# A PadR-domain binder, worked substitution by substitution

The target is a PadR N-terminal domain-containing transcription regulator from an unclassified Candidatus Bathyarchaeota; the sequence may be one domain of it.

Target: MPKPQGSCGATKMKILAIISNNGDDGQESYGYDIWRTMKESFHIYLDDKDIGNVYHHLNDLCALNYVSRDDSVPDGRCFYNVTDEGRAVKTKYSQYVEILKSGK

Starting binder, 74 residues: NLLLRTLAELLDSASEDRRFSALYRFFRANGMSPGRARRIARRLARALRGLSPRERRFVVRHFVVMMDDVFDDD

Structure prediction before any mutation:
């Protein structure tokens, strides 16, 4: 059953986990890199056409205030950070962080 | 158990078509529409073709978690 629009399901939790894990490593989380990590660690069946779905989820996460977008980089790319509100649901995404760390 | 049979096919089969068929049956049995099941099963069966044995074991080990958003859609 699909959830209501804007709800916070497994895909959004995987994205939070990626951003959180990158932050643990001192790395910026750009949208393309988030998509690549989604593909490599969770959804090996994604292709280039699916990148728009990742940006849709990022926009939703920003609207929920779980993620903040930073556009200060002059090359036109945005990077993303987990907010305090996003970290408050860490128990929902911690299993995905474990998968990300075990794949390294 | 359909899940265990699916995982065995992912590990043991050399054939993309056999992997596709096992995945398609699994997704359909779990309520996925025919069109979506076909697309995702084909993409995944294709993606597994290029994986090393270690990479394939990683996918199988984490299959249920990796696939949870296919059934728990946002």
């Amino acid at each position: 059953m699909p959830k209501p629009q804007g709800s916070c399901g497994a895909t959004k939790m995987k994205i939070l986990a990626i951003i959180s894990n990158n932050g643990d490593d001192g790395q910026e989380s750009y949208g393309y890199d988030i998509w690549r990590t989604m593909k490599e660690s969770f959804h090996i069946y994604l292709d280039d056409k699916d990148i728009g779905n990742v940006y849709h989820h990022l926009n939703d996460l920003c609207a929920l205030n779980y993620v903040s977008r930073d556009d200060s980089v002059p090359d036109g790319r945005c990077f993303y950070n987990v907010t305090d509100e996003g970290r408050a649901v860490k128990t929902k995404y911690s299993q995905y962080v474990e998968i990300l760390k075990s794949g390294k | 158990n359909l899940l265990l049979r699916t995982l065995a096919e992912l590990l043991d089969s050399a054939s993309e078509d056999r992997r596709f068929s096992a995945l398609y049956r699994f997704f359909r049995a779990n309520g996925m529409s025919p069109g979506r099941a076909r697309r995702i099963a084909r993409r995944l069966a294709r993606a597994l073709r290029g994986l090393s044995p270690r990479e394939r074991r990683f996918v199988v080990r984490h299959f249920v978690v990796m696939m949870d958003d296919v059934f728990d859609d946002d």

Every structure and outcome here comes from a prediction model; no assay has measured any binding.

## The site

The target offers a mostly greasy surface: Phe42, Ile44 and Tyr45 on one side, Tyr96 and Ile99 on a helix at the other. Lys14 adds positive charge between polar neighbors such as Thr11 and His43. The binder meets this surface with helix 3 (around Ile40 to Leu48), helix 4 (around Phe58 to Met67) and the loop that follows, rich in Asp. The starting design is the first running best.

## L51Q with M67D

**Problem.** Leu51, in the loop after helix 3, becomes Gln, and Met67, near the end of helix 4, becomes Asp. How does the variant compare with the running best?

**Solution.** It is far inferior by the score, and the running best stays. Met67 packs against target Tyr45, while Leu51 only grazes Ile44. The variant has no reliable predicted placement, so its new contacts cannot be read. Asp probably suits the Tyr45 contact poorly, being charged where Met is greasy, but the pair does not separate the two effects.

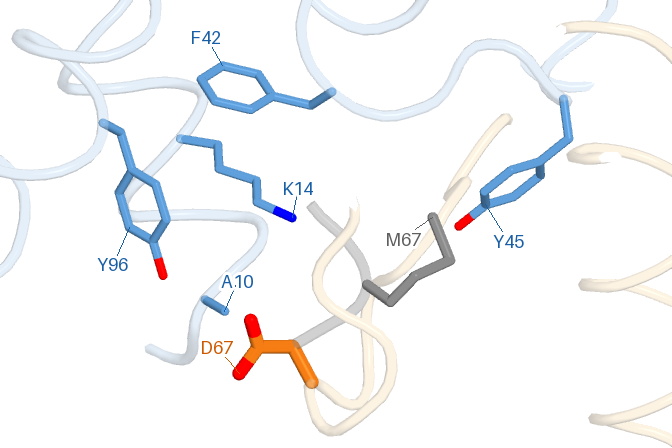
Close-up of M67D laid onto the earlier design's pose, with target Ala10, Lys14, Phe42, Tyr45 and Tyr96; the old side chain is gray, the new one orange and the target blue. Here and below, any dashes link polar atoms that lie close in one sampled model; the discussion ignores those that don't recur across predictions.

## M66L with D72T

**Problem.** Met66 in helix 4 becomes Leu, and Asp72 in the final loop becomes Thr. Does the binder tolerate both?

**Solution.** Predicted affinity decreases greatly, so neither substitution is kept. Met66 packs on Phe42 and its backbone hydrogen-bonds to Lys14; Asp72 forms a salt bridge with Lys3. No dependable pose emerges for the variant. Thr cannot supply the negative charge that faces Lys3, which may contribute, though Leu for Met could matter too.

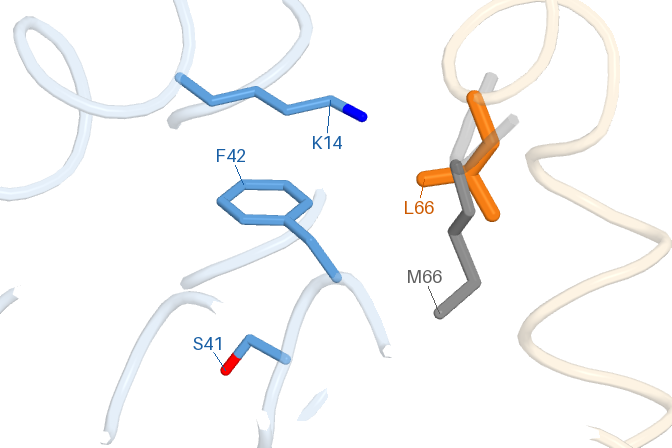
Close-up of M66L, with target Lys14, Ser41 and Phe42.

## D68I with F71Y

**Problem.** Two residues of the final loop change: Asp68 becomes Ile and Phe71 becomes Tyr. What follows?

**Solution.** The variant is far inferior by the score and is set aside. Asp68 makes a salt bridge with Lys14 and a hydrogen bond to Tyr96; Phe71 has only a marginal contact with Met1. The model finds no convincing placement after the change. Ile can form neither of Asp68's polar contacts, a likely part of the loss.

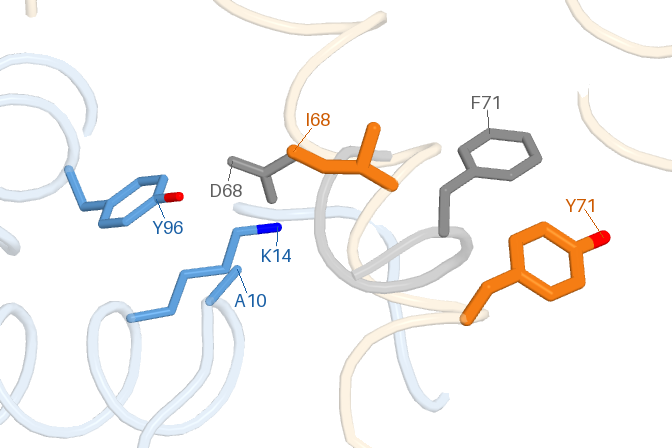
Close-up of D68I and F71Y, with target Ala10, Lys14 and Tyr96.

## V65H with D72E

**Problem.** Val65 in helix 4 becomes His, while Asp72 in the final loop becomes Glu, keeping its charge. Is this an improvement?

**Solution.** No: predicted affinity falls by a large margin, and the running best is unchanged. Val65 packs on Tyr96 and Ile99, and Asp72 pairs with Lys3. With the variant's pose uncertain, the new contacts are unknown. His is bulkier and more polar than Val, which may not suit this greasy patch.

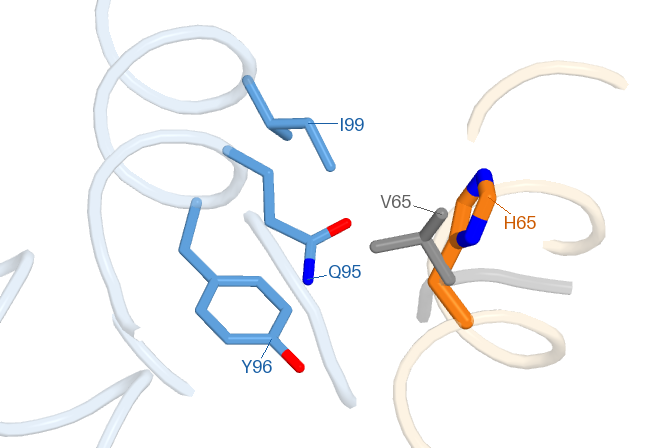
Close-up of V65H laid onto the earlier design's pose, with target Gln95, Tyr96 and Ile99.

## R39Y with V59Y

**Problem.** Arg39 in helix 3 and Val59 in helix 4 both become Tyr. What do two new aromatic side chains do?

**Solution.** The variant is far superior by the score, and both substitutions carry forward. Residue 39 has no steady target contact before or after. Tyr59 keeps Val59's packing on Ile44 and adds a side-chain hydrogen bond to the backbone of Phe42. Nearby, binder Arg43 gains hydrogen bonds to the backbone of Tyr45 and Leu46 but loses its salt bridge with Asp50. Tyr59's combination of ring and hydroxyl plausibly helps, although the pair was changed together.

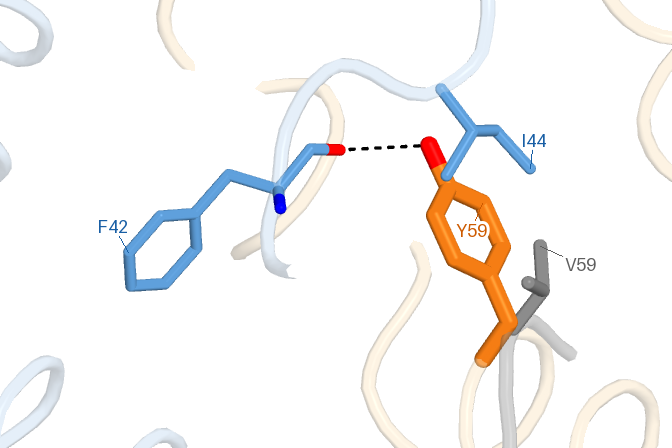
Close-up of V59Y, with target Phe42 and Ile44.

## M66A with D69G

**Problem.** On the new running best, Met66 in helix 4 becomes Ala and Asp69 in the final loop becomes Gly. Can the binder spare these side chains?

**Solution.** Not in this pairing: the variant is inferior by the score, and both residues revert. Ala66 still packs on Phe42 and keeps the backbone hydrogen bond to Lys14. Gly69 gives up a salt bridge with Lys14 and hydrogen bonds to His43 and Tyr45. Ala's smaller side chain may also bury less against Phe42, and the pair leaves the shares unresolved.

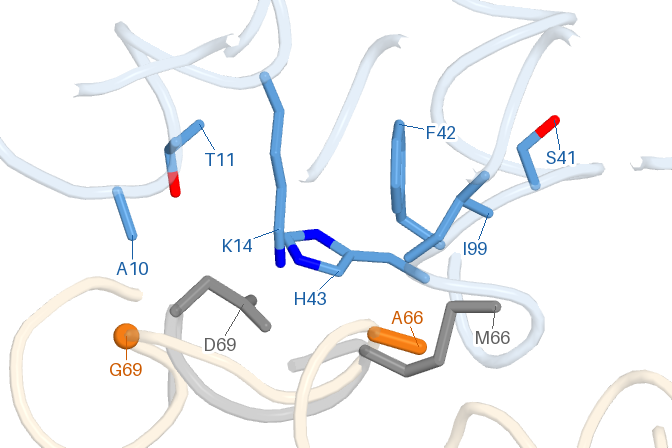
Close-up of M66A and D69G, with target Ala10, Thr11, Lys14, Ser41, Phe42, His43 and Ile99.

## Y59V with V70I

**Problem.** Tyr59 in helix 4 returns to Val, and Val70 in the final loop becomes Ile. Does the binder need Tyr59?

**Solution.** Predicted affinity decreases, so Tyr59 and Val70 stay. Val59 still packs on Ile44 but loses the hydrogen bond to the backbone of Phe42, and Ile70 keeps Val70's packing on Tyr45. The lost hydrogen bond is a reasonable explanation, consistent with the gain seen when Tyr59 came in, though V70I may also play a part.

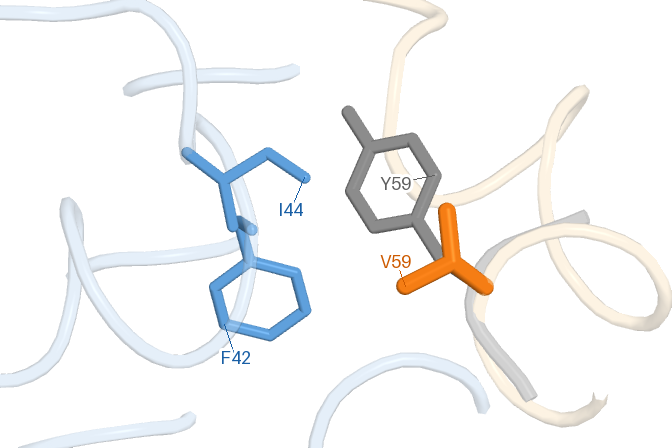
Close-up of Y59V, with target Phe42 and Ile44.

## A47V with F58I

**Problem.** Ala47 in helix 3 grows to Val, and Phe58 at the start of helix 4 becomes Ile. Does the greasy surface accept the exchange?

**Solution.** The variant is far inferior by the score, leaving the running best in place. Ala47 packs on Ile44; Phe58 packs on Ile99, Ser102 and Gly103. The variant's predicted pose is too unsure to give new contacts. Ile lacks Phe's aromatic ring, which may leave this end of the target less well covered, but the larger residue 47 could also be at fault.

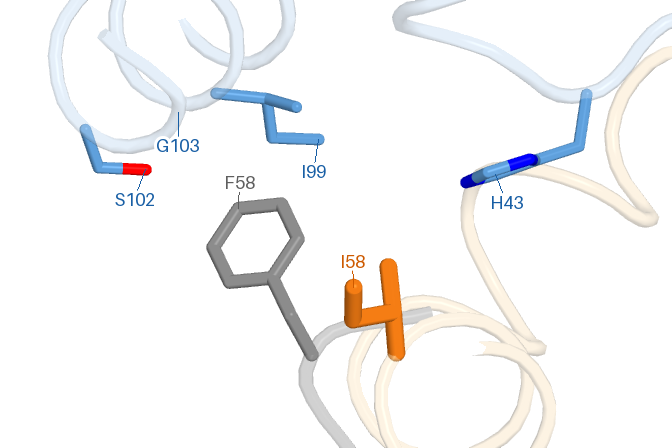
Close-up of F58I, with target His43, Ile99, Ser102 and Gly103.

## L51I with D68G

**Problem.** Leu51, in the loop after helix 3, becomes Ile, and Asp68, in the final loop, becomes Gly. Which way does the prediction go?

**Solution.** Predicted affinity drops sharply, and the variant is discarded. Leu51 has only a slight contact with Ile44, whereas Asp68 packs on Ala10 and Tyr96, hydrogen-bonds to Tyr96 and pairs with Lys14. No firm placement survives. Gly has no side chain with which to replace those contacts, a probable contributor.

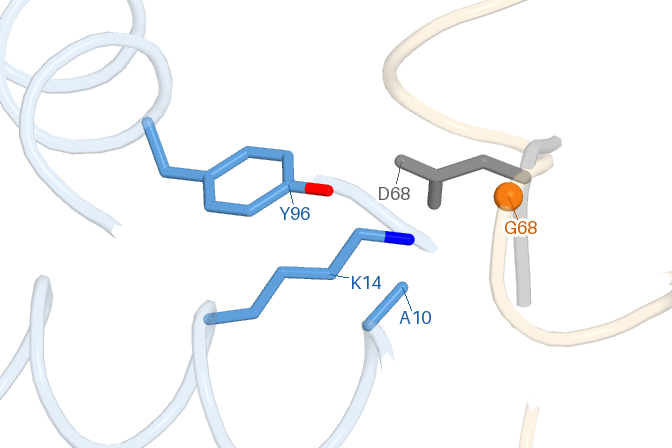
Close-up of D68G, with target Ala10, Lys14 and Tyr96.

## I40M with D74E

**Problem.** Ile40 in helix 3 becomes Met, and Asp74, the last residue, becomes Glu. How much changes?

**Solution.** Hardly anything: the variant is level with the running best by the score, so it is not adopted. Met40 keeps the packing on Tyr45. Glu74 loses every steady contact, including Asp74's salt bridge with Lys12, yet the prediction barely moves. The chain end's contacts may therefore count for little, unless gains elsewhere, such as Asp69's hydrogen bond to Thr11, offset them.

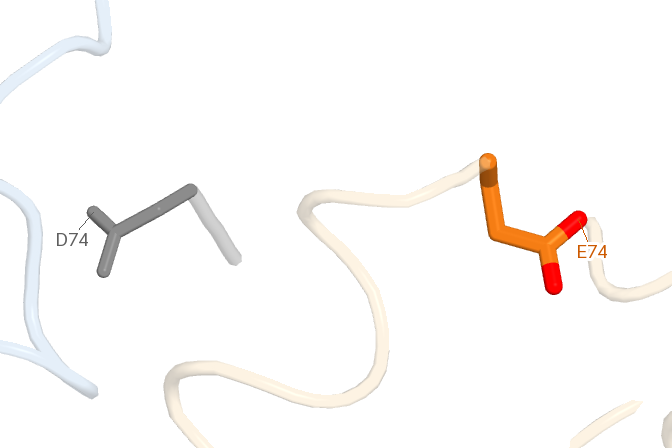
Close-up of D74E with the old binder laid onto the new pose; no target residue is close enough to be drawn.

## F58L with D74S

**Problem.** Phe58 in helix 4 becomes Leu, and Asp74 at the chain end becomes Ser. Does Leu fill Phe's role?

**Solution.** The variant is inferior by the score, and the running best holds. Leu58 has no steady contact where Phe58 packs on Ile99, Ser102 and Gly103. Ser74 also loses Asp74's contacts, but D74E lost them at little apparent cost. That points, tentatively, to Leu being a poor stand-in for the larger aromatic side chain.

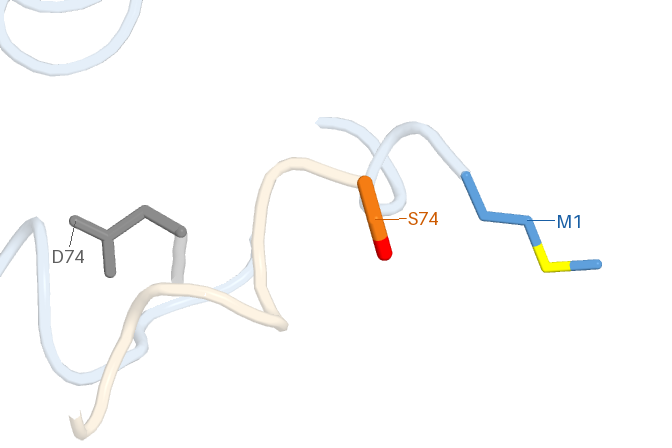
Close-up of D74S with the old binder laid onto the new pose, with target Met1.

## L51P with F58Y

**Problem.** Leu51 in the loop becomes Pro, and Phe58 in helix 4 becomes Tyr, which keeps the ring. Is the ring enough?

**Solution.** Not here: predicted affinity decreases greatly, and neither substitution is retained. Phe58's packing on Ile99, Ser102 and Gly103 has no readable replacement, because the model does not commit to a pose. Tyr's added hydroxyl may be unwelcome there, but Pro, which stiffens the backbone, could equally be responsible.

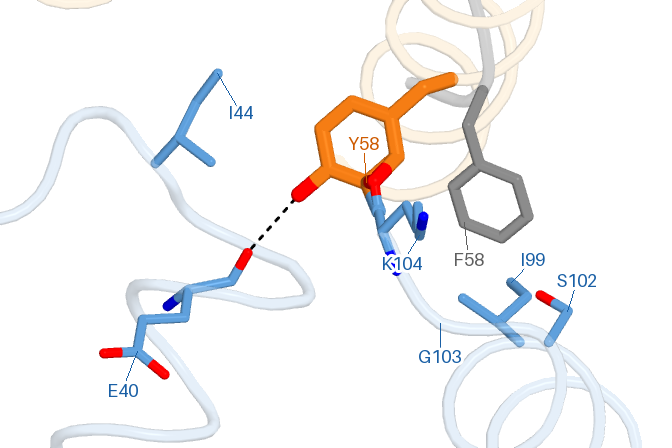
Close-up of F58Y, with target Glu40, Ile44, Ile99, Ser102, Gly103 and Lys104.

## D68E with D69G

**Problem.** In the final loop, Asp68 becomes the longer Glu and Asp69 becomes Gly. Does the loop benefit?

**Solution.** The variant is far superior by the score and becomes the running best. Glu68 keeps a hydrogen bond to Tyr96, while its backbone hydrogen-bonds to Lys14 and His43; Asp68's salt bridge with Lys14 is gone. Gly69 replaces Asp69's side-chain contacts with a backbone hydrogen bond to Thr11. The whole pose shifts, and Tyr59 now also packs on Phe42. Gly's lack of a side chain may let the loop lie closer, but the credit belongs to the pair: Gly69 beside Ala66 was inferior.

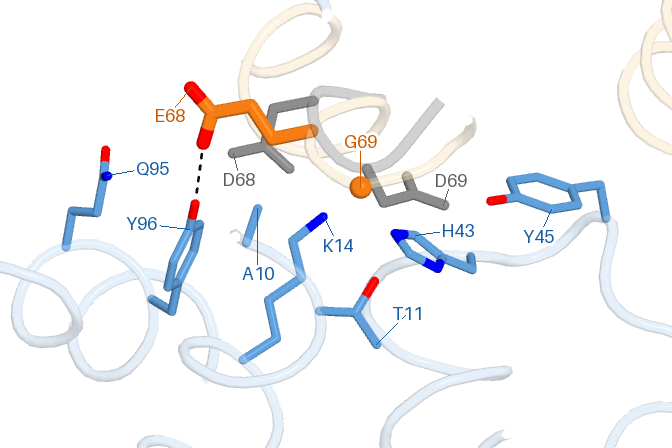
Close-up of D68E and D69G, with target Ala10, Thr11, Lys14, His43, Tyr45, Gln95 and Tyr96.

## F58H with V65T

**Problem.** Two helix 4 residues become more polar: Phe58 changes to His and Val65 to Thr. Can the helix afford it?

**Solution.** Predicted affinity falls steeply, so both originals stay. Phe58 packs on Ile99, Ser102 and Gly103, and Val65 on Tyr96 and Ile99. The variant lacks a trustworthy pose. Thr is close to Val in size, so added polarity against greasy neighbors is the likelier problem at 65, with F58H possibly adding to it.

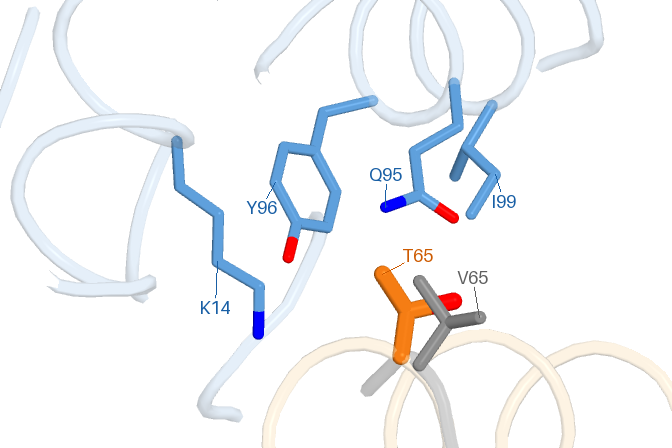
Close-up of V65T laid onto the earlier design's pose, with target Lys14, Gln95, Tyr96 and Ile99.

## L44M with M66I

**Problem.** Leu44 in helix 3 becomes Met, and Met66 in helix 4 becomes Ile. Are these greasy side chains interchangeable?

**Solution.** Apparently not: the variant is far inferior by the score and is dropped. Met44 packs on Tyr45 instead of Ile44. Ile66 still packs on Phe42, but its backbone loses the hydrogen bond to His43, and Tyr59 no longer packs on Phe42. Differences in side-chain shape may disturb the fit, yet these contacts do not fully explain so large a fall.

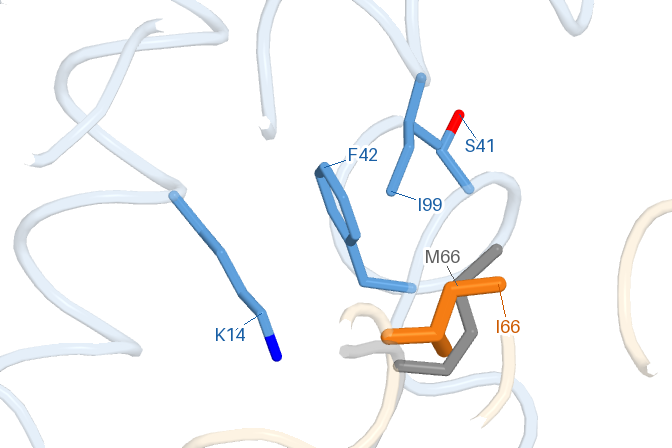
Close-up of M66I, with target Lys14, Ser41, Phe42 and Ile99.

## L23I with F58H

**Problem.** Leu23 in helix 2 becomes Ile, and Phe58 in helix 4 becomes His. Does His fare better with a different partner?

**Solution.** Predicted affinity again decreases by a wide margin, and the running best remains. Leu23 has no steady target contact; Phe58 has its packing on Ile99, Ser102 and Gly103. The new pose cannot be relied on. His is more polar than Phe, a plausible reason for the loss, although L23I could affect the binder's own fold.

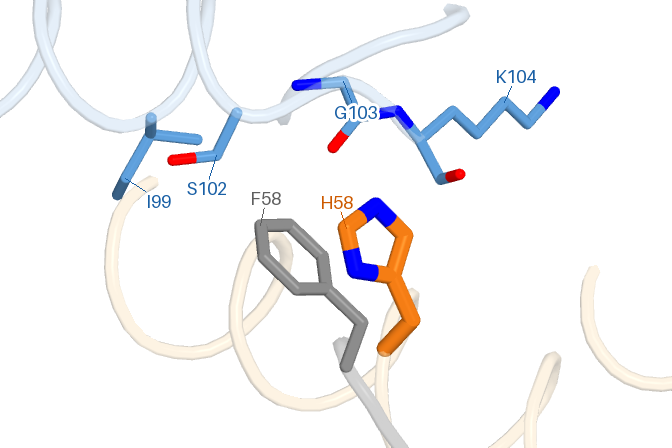
Close-up of F58H laid onto the earlier design's pose, with target Ile99, Ser102, Gly103 and Lys104.

## I40V with L51W

**Problem.** Ile40 in helix 3 shrinks to Val, and Leu51 in the loop becomes the much larger Trp. Does the extra ring help?

**Solution.** The variant is far inferior by the score, so it goes no further. Val40 still packs on Tyr45, and Trp51 gains packing on Ile44. Against that, Tyr59 loses Phe42 and Met67 loses Tyr45. Trp's bulk may push neighboring contacts aside, so one new contact need not mean a better interface.

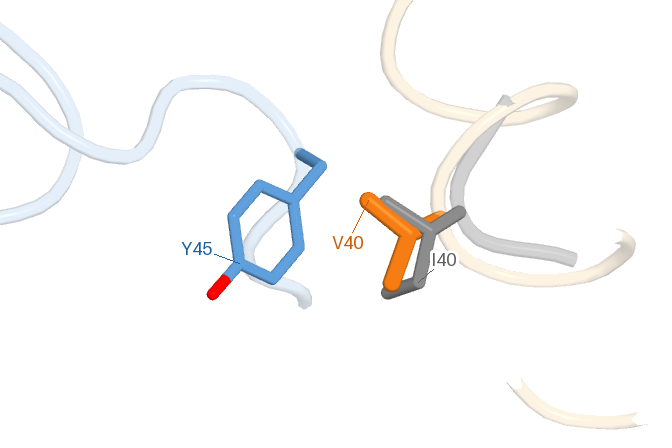
Close-up of I40V, with target Tyr45.

## I40L with F58S

**Problem.** Ile40 in helix 3 becomes Leu, and Phe58 in helix 4 becomes Ser. What does the binder lose?

**Solution.** A great deal of predicted affinity, and the running best stands. Ile40 packs on Tyr45, and Phe58 on Ile99, Ser102 and Gly103. No settled pose is predicted for the variant. Ser is small and polar, so it probably cannot replace Phe's packing, though I40L is not cleared.

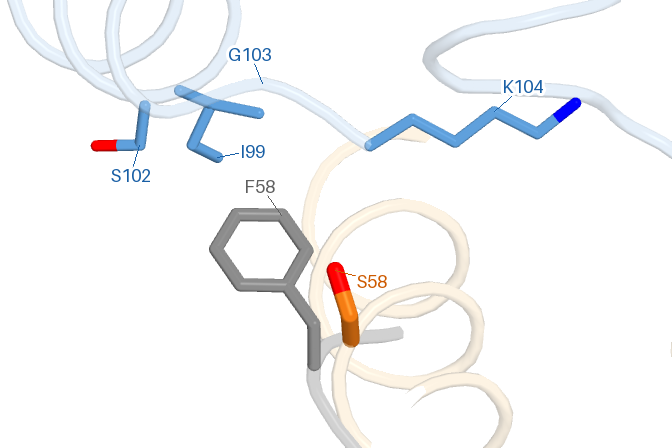
Close-up of F58S laid onto the earlier design's pose, with target Ile99, Ser102, Gly103 and Lys104.

## The final design

The overall best carries R39Y, V59Y, D68E and D69G, and is far superior to the starting design by the score.

Final binder: NLLLRTLAELLDSASEDRRFSALYRFFRANGMSPGRARYIARRLARALRGLSPRERRFYVRHFVVMMEGVFDDD

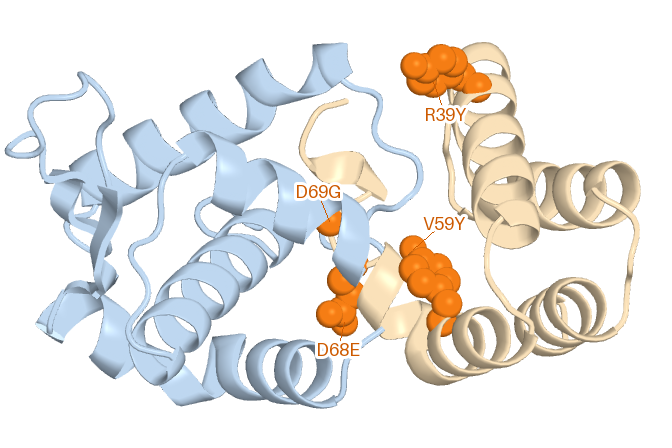
The whole final complex, with the target pale blue, the binder pale orange and the side chains that differ from the start as orange spheres.

## What this target wants from a binder

The predictions favor a greasy helix 4. Position 58 favors Phe: Ile, Leu, Tyr, His and Ser all come out inferior, though always with a second substitution. Position 65, against Tyr96 and Ile99, favors Val over His or Thr. Position 66, beside Phe42, favors Met over Leu, Ala or Ile. Position 59 favors Tyr, which both packs on Ile44 and hydrogen-bonds to the backbone of Phe42.

Helix 3 needs greasy side chains at 40, 44, 47 and 48 to cover Ile44 and Tyr45. Met is tolerated at 40, while the other changes tried at 40, 44 and 47 come in losing pairs. Arg43 complements them by pairing with Asp47.

In the final loop, position 68 favors an acidic side chain that can hydrogen-bond to Tyr96, and Glu68 with Gly69 is the favored pair. Gly69 alone remains untested. The chain end seems more forgiving.

The predictions advise against polar or charged residues facing the greasy patch, and against changing Leu51: Gln, Ile, Pro and Trp all appear in far inferior variants, though never alone.